The target is an addiction module antidote protein of the HigA family, from endosymbiont GvMRE of Glomus versiforme: MTQAKFPPVHPGKTVWRKFFEPLNLDTEQAANALKIPPYQFQDLVDGKSKIDLEMAYRLGRYFQIEPEMFLNLQQRYDFEVWKDRQESVVKRQVKPRSEIGKRQIQP

The starting design is a 91-residue minibinder: LDEKFEALLVVLKKILKFIKAKAKKRKGPKKKKYENFIDQFENAYDYVKRILEERKNGKGDDPDPDDDKEQYTILKTAIELIGEQAAQEDD

Predicted complex (target, then binder):
Amino acid sequence: MTQAKFPPVHPGKTVWRKFFEPLNLDTEQAANALKIPPYQFQDLVDGKSKIDLEMAYRLGRYFQIEPEMFLNLQQRYDFEVWKDRQESVVKRQVKPRSEIGKRQIQP
Amino acid sequence: LDEKFEALLVVLKKILKFIKAKAKKRKGPKKKKYENFIDQFENAYDYVKRILEERKNGKGDDPDPDDDKEQYTILKTAIELIGEQAAQEDD
Repeated sequence: MTQAKFPPVHPGKTVWRKFFEPLNLDTEQAANALKIPPYQFQDLVDGKSKIDLEMAYRLGRYFQIEPEMFLNLQQRYDFEVWKDRQESVVKRQVKPRSEIGKRQIQP
Repeated sequence: LDEKFEALLVVLKKILKFIKAKAKKRKGPKKKKYENFIDQFENAYDYVKRILEERKNGKGDDPDPDDDKEQYTILKTAIELIGEQAAQEDD
């Protein structure tokens, strides 16, 4: 927990605030646009579900943006959450392979 | 609004030059990630360019000013988010 002053923003909230709110779409209209049930979209906005491959494709299709952009939002969130909980443990357990150290032995 | 789309092309051109140079210095999975970002920016560039060409030629349906504003908002937001994601790969 070296850098986070605030918790990471869930990608569902990013999609809501950055894409649907500026278009004046409410959550039911957004769900209709994505052809999903309203509760499924609301779960995403509330951070109760993730942007999986299907959701990323639906968002990308609707907005005409590469699905990878939306998958990257989820991947970064997952990484930051994991990092806040586990980074120090893994750093203690696993040492880097020392290829640079071997090269320094032969200047 | 056309002025705003032109500004997006200028920004995208600068971003593409910068990230292509970074991709040449990388190998393996990191290089592939930069190449994926390059593809996303090139697709955005081509899309903006097509919008401007269609408006210049007067082809297609009569433009709705609200549709143009929505297109700009979506594209600007996407370009900004992709740029943030690309910057995070420098960590």

The target's site has a hydrophobic patch (Phe19, Leu23, Phe63, Ile65, Met69), covered by the binder's third helix, and polar residues including Gln64 and Glu66, met by its second. All structures and binding changes here are computed, not measured. Each variant mutates the baseline, the best binder so far.

Problem: What comes of phenylalanine 37 to leucine, threonine 73 to methionine and glutamine 85 to threonine?

Solution: Predicted affinity is far lower, and the binder cannot be placed reliably. Binder Phe37 and Thr73 only grazed the target, whereas Gln85 hydrogen-bonded to target Asn72 and the Met69 backbone. Threonine may be too short for that.

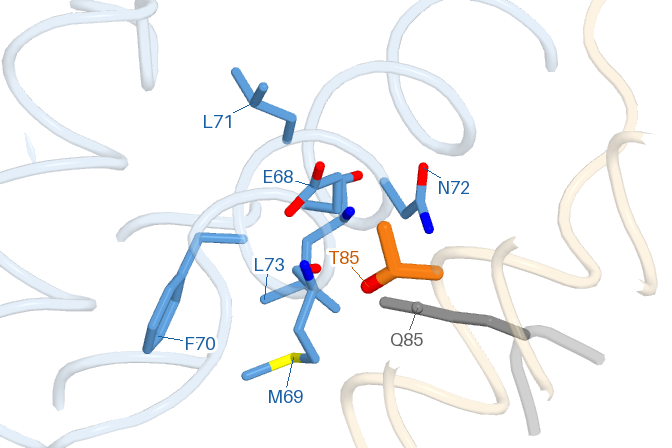
Glutamine 85 to threonine overlaid on the baseline, old side chain gray and new orange, with target residues including Met69 and Asn72 in blue. Each close-up shows one of several predicted models, with close polar atoms joined by dashes; the text goes by what most predictions agree on, which may be fewer bonds.

Problem: What if phenylalanine 37 to leucine accompanies glutamate 70 to glutamine and leucine 81 to isoleucine?

Solution: This is expected to hurt. Binder Glu70 lay against target Leu23, and Leu81 against target Phe19 and Met69. The new arrangement is uncertain, so contacts identify no culprit.

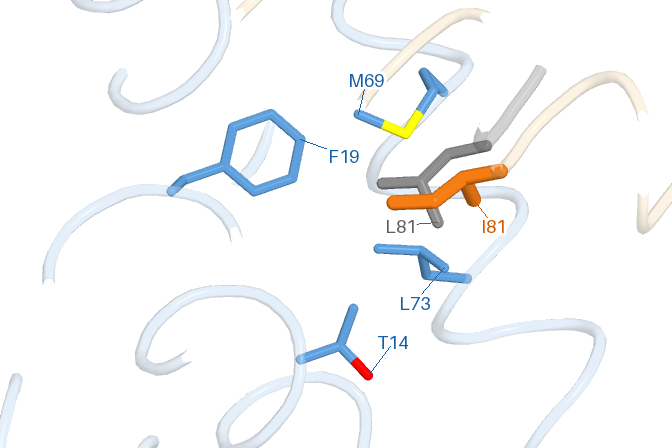
Leucine 81 to isoleucine, near target Phe19 and Met69.

Problem: How do asparagine 43 to leucine and lysine 76 to aspartate fare?

Solution: They bring a large predicted loss, with no dependable placement. Leucine cannot replace Asn43's hydrogen bond to target Glu66. Binder Lys76 had no lasting contact, though reversing its charge may also matter.

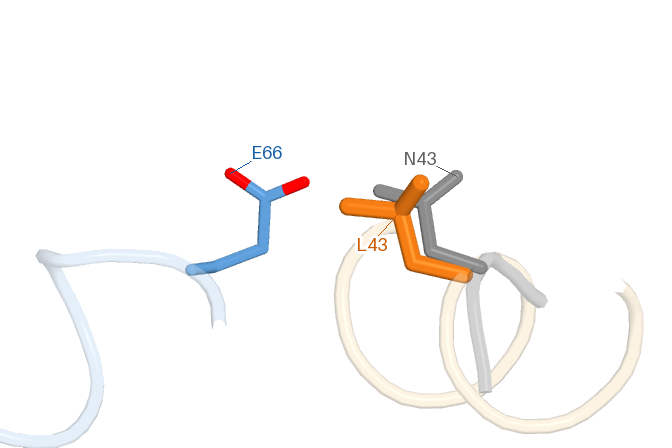
Asparagine 43 to leucine overlaid on the baseline, beside target Glu66.

Problem: What about tyrosine 47 to asparagine with leucine 81 to isoleucine?

Solution: The variant is predicted to bind far more tightly and becomes the baseline. Binder Tyr47 touched and hydrogen-bonded to target Gln64; Asn47 bonds to its backbone instead, while Ile81 still covers target Phe19 and Met69. Binder Asn36 now meets target Glu68, and Asn43 loses its bond to target Glu66. A smaller residue at 47 may let the helix settle better, but neither mutation is tested alone.

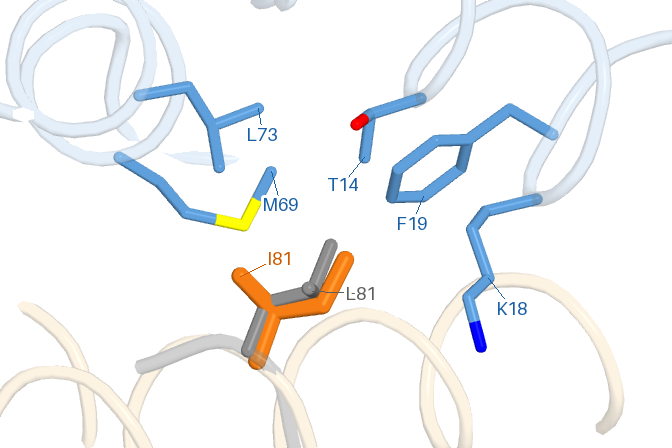
Leucine 81 to isoleucine, among target Lys18, Phe19 and Met69.

Problem: How does the third helix take glutamate 70 to valine, alanine 78 to proline and glutamine 88 to tyrosine?

Solution: The result is far inferior by the score, its geometry unresolved. The original residues met target Leu23, Ile65 and Arg76, respectively. Proline, lacking a backbone amide hydrogen, plausibly disrupts the helix.

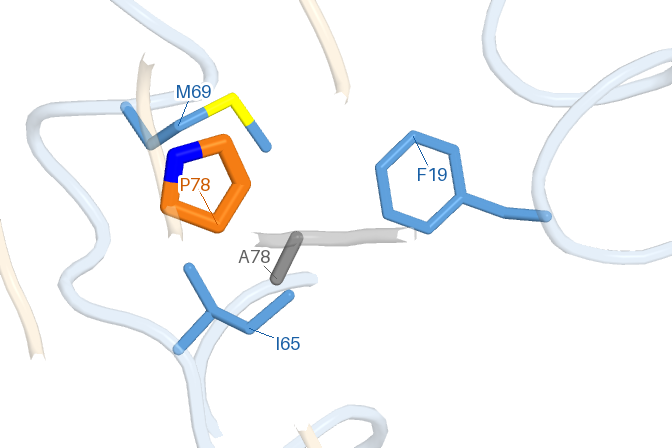
Alanine 78 to proline, near target Phe19, Ile65 and Met69.

Problem: What follows from asparagine 43 to histidine and alanine 78 to isoleucine?

Solution: Predicted affinity is much lower. Binder His43 touches target Ile65 as well as Glu66, and Ile78 extends beyond target Ile65 to Phe19 and Met69. However, binder Ile74 loses target Ile65, suggesting that the added bulk disturbs neighboring packing.

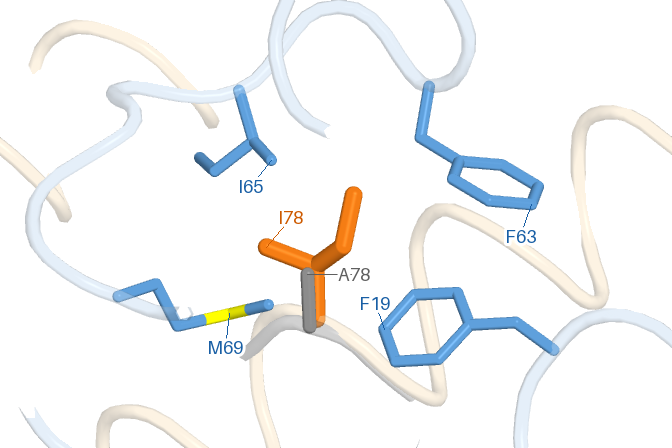
Alanine 78 to isoleucine, among target Phe19, Ile65 and Met69.

Problem: Do isoleucine 74 to alanine, isoleucine 81 to leucine and glutamine 85 to methionine help or hurt?

Solution: They are expected to hurt badly, and no trustworthy complex emerges. Alanine probably cannot span target Leu23, Phe63 and Ile65 as Ile74 did, and methionine lacks Gln85's hydrogen-bonding amide. Leu81 restores the starting residue.

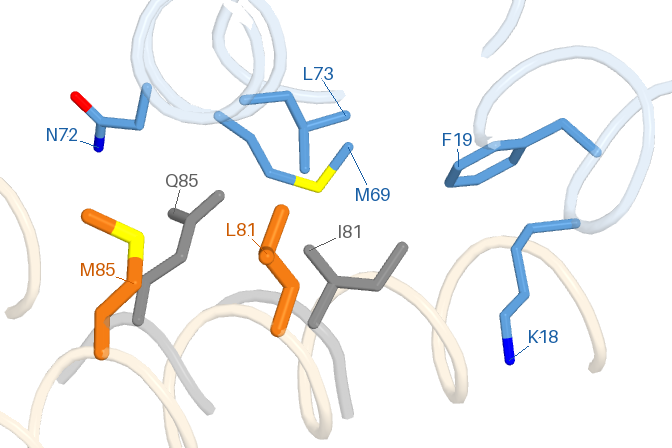
Isoleucine 81 to leucine and glutamine 85 to methionine overlaid on the baseline, near target Phe19, Met69 and Asn72.

Problem: What does glutamate 6 to lysine do in the first helix?

Solution: Predicted affinity is about the same, and the baseline stays. Neither side chain steadily engages the target.

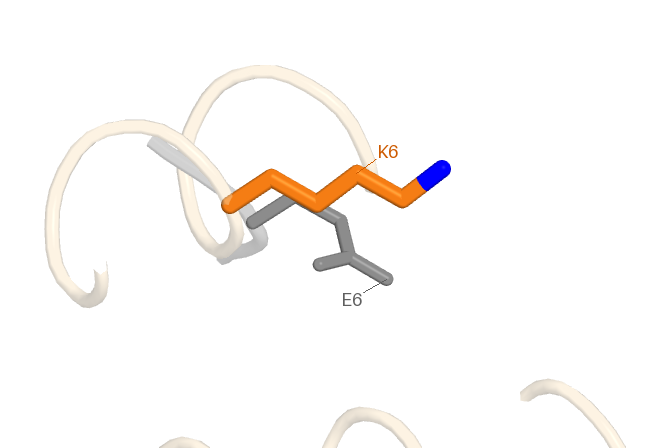
Glutamate 6 to lysine, with no target residue nearby.

Problem: How about glutamine 40 to arginine, isoleucine 81 to glycine and glutamine 85 to asparagine?

Solution: The predicted loss is large, and the binder's position unclear. Gln40 touched target Glu66 and, like Gln85, bonded to the target's Met69 backbone. Changing their lengths may break those bonds, while glycine removes Ile81's hydrophobic side chain.

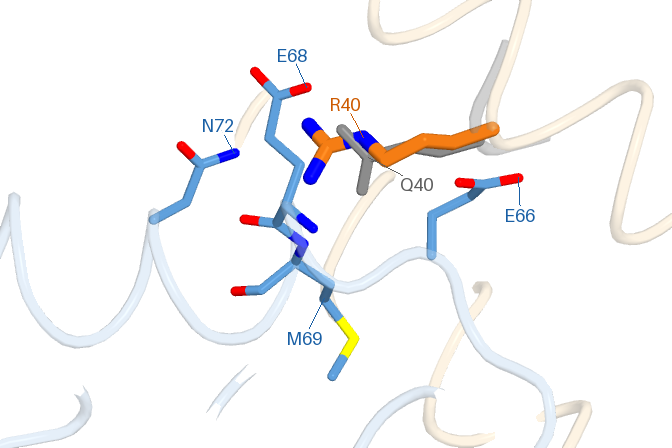
Glutamine 40 to arginine overlaid on the baseline, near target Glu66, Glu68 and Met69.

Problem: What is the effect of glutamate 84 to aspartate?

Solution: The variant is roughly level by the score and is not kept. Although on the third helix, neither residue has a steady target partner.

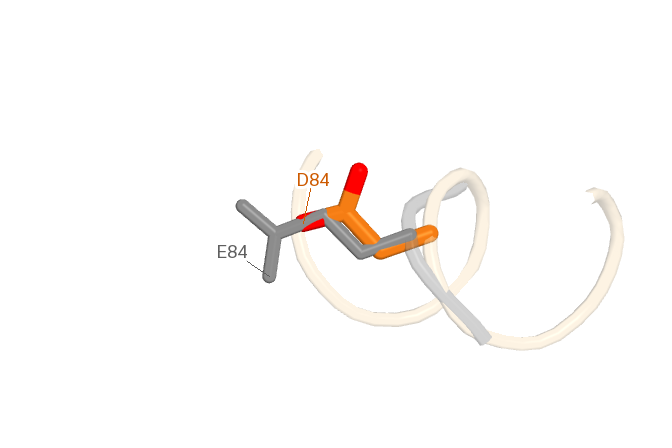
Glutamate 84 to aspartate, with no target residue nearby.

Problem: Where do asparagine 36 to serine, alanine 44 to leucine and glutamine 88 to phenylalanine lead?

Solution: They give a predicted gain and are carried forward. Binder Phe88 trades a hydrogen bond to target Arg76 for packing against it, and aromatic rings generally suit arginine's flat, charged group. Ser36 only brushes target Glu68, to which Asn36 bonded, and position 44 remains without steady contact. Credit cannot be divided.

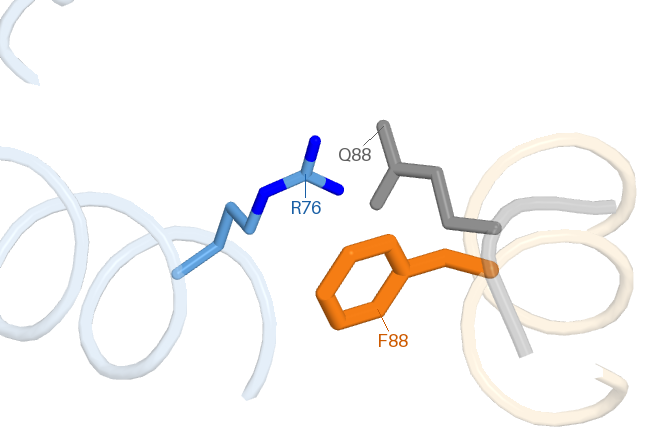
Glutamine 88 to phenylalanine, beside target Arg76.

Problem: What happens with glutamate 70 to methionine, threonine 77 to tyrosine and alanine 78 to lysine?

Solution: The variant is predicted to bind far more weakly, without a reliable fit. The replaced residues rested on target Leu23, Phe19 and Ile65, respectively. Tyrosine may crowd this patch, and lysine may bury a charge there.

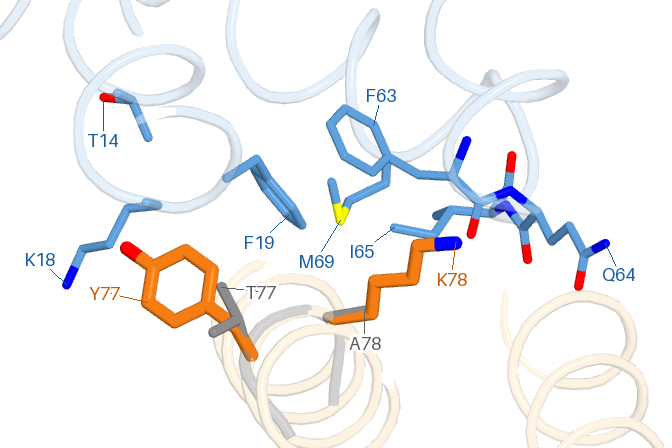
Threonine 77 to tyrosine and alanine 78 to lysine overlaid on the baseline, near target Lys18, Phe19 and Ile65.

Problem: What results from asparagine 43 to lysine and threonine 73 to methionine?

Solution: Predicted affinity hardly moves, so the baseline stands. Lys43 forms a salt bridge with target Glu66, and Met73 makes fuller contact with target Pro22. Perhaps offsetting this, binder Asp39 nears the like-charged Glu66, and binder Gln40, Asn47 and Arg50 lose hydrogen bonds.

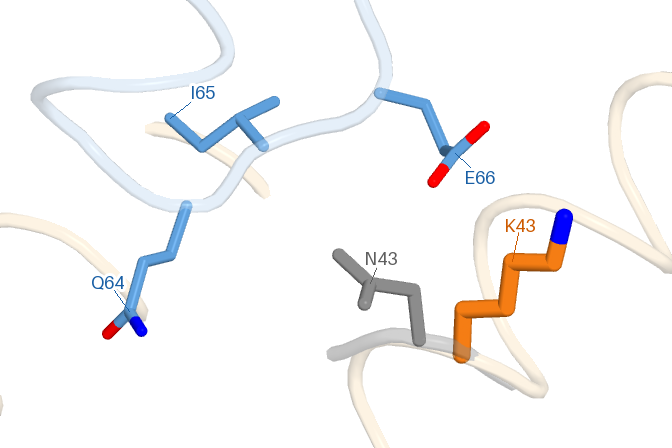
Asparagine 43 to lysine, near target Gln64 and Glu66.

Problem: How does the second helix take asparagine 43 to leucine, asparagine 47 to histidine and arginine 50 to leucine?

Solution: The variant is inferior by the score. Each original residue hydrogen-bonded to target Gln64. Leu43 and His47 merely touch target Glu66 and Gln64, Leu50 disengages, and binder Gln40 loses its backbone bond. This edge seems to favor hydrogen bonding.

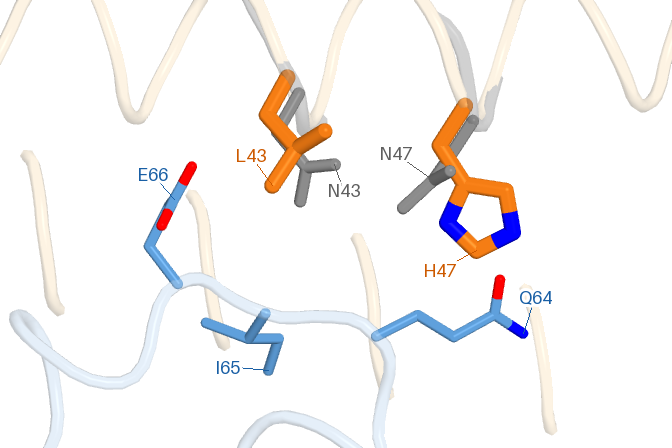
Asparagine 43 to leucine and asparagine 47 to histidine, near target Gln64 and Glu66.

Problem: What does alanine 78 to serine do?

Solution: Predicted affinity is lower. Serine still touches target Ile65, but binder Gln40 loses its bond to the target's Met69 backbone. A hydroxyl probably suits these nonpolar surroundings poorly.

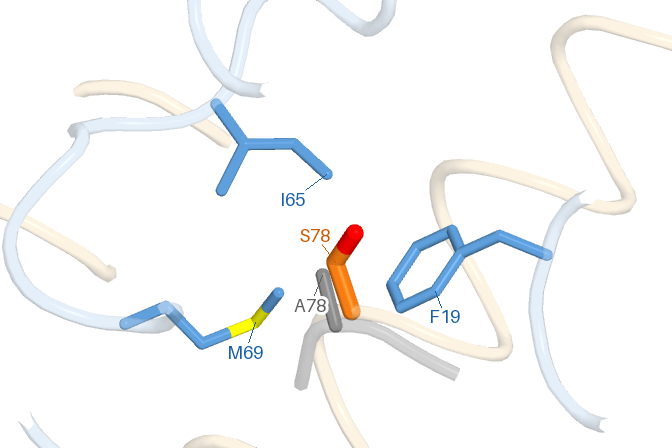
Alanine 78 to serine, near target Phe19, Ile65 and Met69.

Problem: What about asparagine 43 to serine, isoleucine 81 to valine and phenylalanine 88 to isoleucine?

Solution: Predicted binding is essentially unchanged, and none is kept. Ser43 bonds to target Glu66 instead of Gln64, while Val81 retains target Met69 but loses Phe19. Ile88 still meets target Arg76, so a ring may be unnecessary.

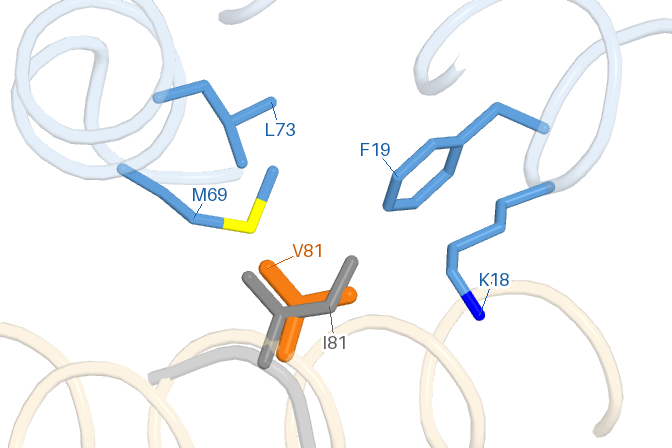
Isoleucine 81 to valine, near target Phe19 and Met69.

Problem: What is the effect of glutamate 70 to aspartate?

Solution: Predicted affinity is higher, making this the baseline. Both residues lie against target Leu23. The side chain shortens and keeps its charge, but the contacts do not explain the gain.

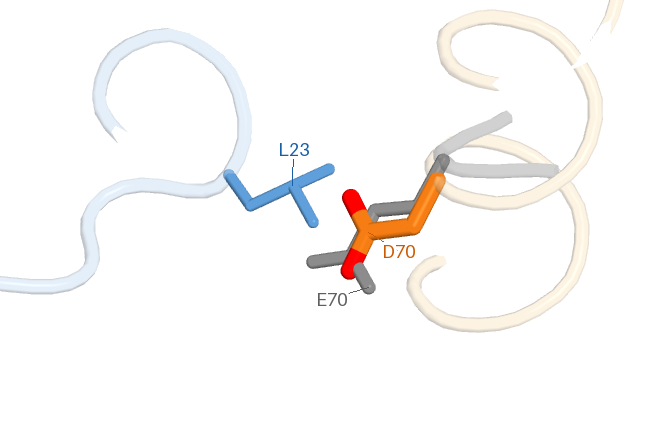
Glutamate 70 to aspartate, beside target Leu23.

Problem: How do glutamine 40 to asparagine, isoleucine 74 to leucine and isoleucine 82 to valine fare?

Solution: They bring a large predicted loss. Asn40 keeps target Glu66, Val82 keeps target Met69, and Leu74 adds target Phe19 to Leu23 and Phe63. The contacts offer no clear cause, though exact shape may matter.

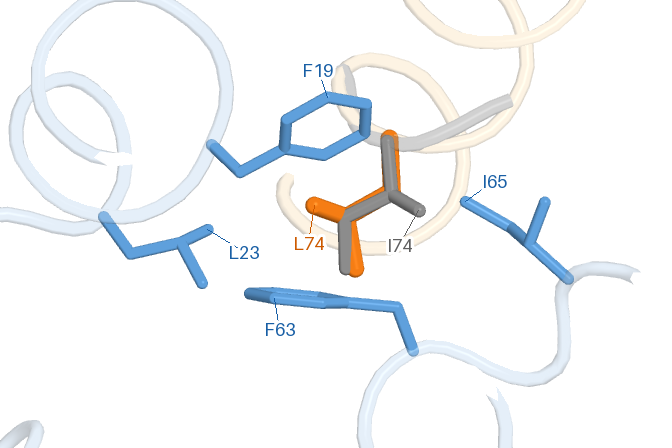
Isoleucine 74 to leucine, among target Phe19, Leu23 and Phe63.

The best design, far superior to the start by the score, carries Ser36, Leu44, Asn47, Asp70, Ile81 and Phe88: LDEKFEALLVVLKKILKFIKAKAKKRKGPKKKKYESFIDQFENLYDNVKRILEERKNGKGDDPDPDDDKDQYTILKTAIEIIGEQAAFEDD

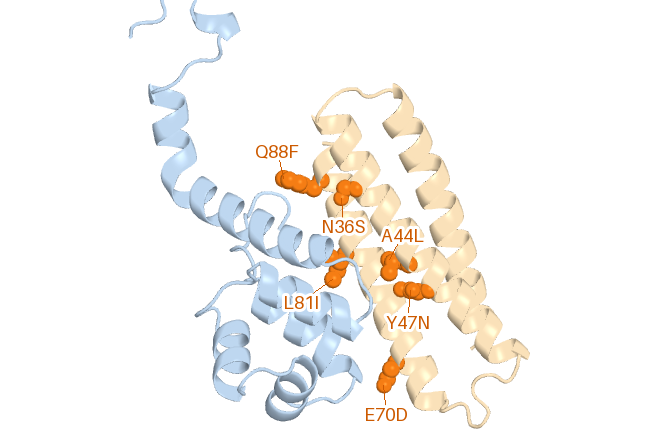
The final complex, target pale blue and binder pale orange, with side chains that differ from the start as orange spheres.

The predictions favor a third helix that fits the target's hydrophobic patch closely, with isoleucines at 74, 81 and 82, threonine at 77 and a small, nonpolar alanine at 78. Around these, they favor aspartate at 70 beside target Leu23, glutamine at 85 bonding to target Asn72 and the Met69 backbone, and a hydrophobic residue at 88 against target Arg76. On the second helix, they favor Gln40 against target Glu66, and hydrogen-bonding side chains at 43, 47 and 50 facing target Gln64.

They disfavor bulk, polarity or proline at 78, stripping the side chains at 74 or 81, replacing Gln85, and putting leucines along the polar edge. Only the preferences at 70 and 78 have support from single mutations; the rest are inferred from combined changes.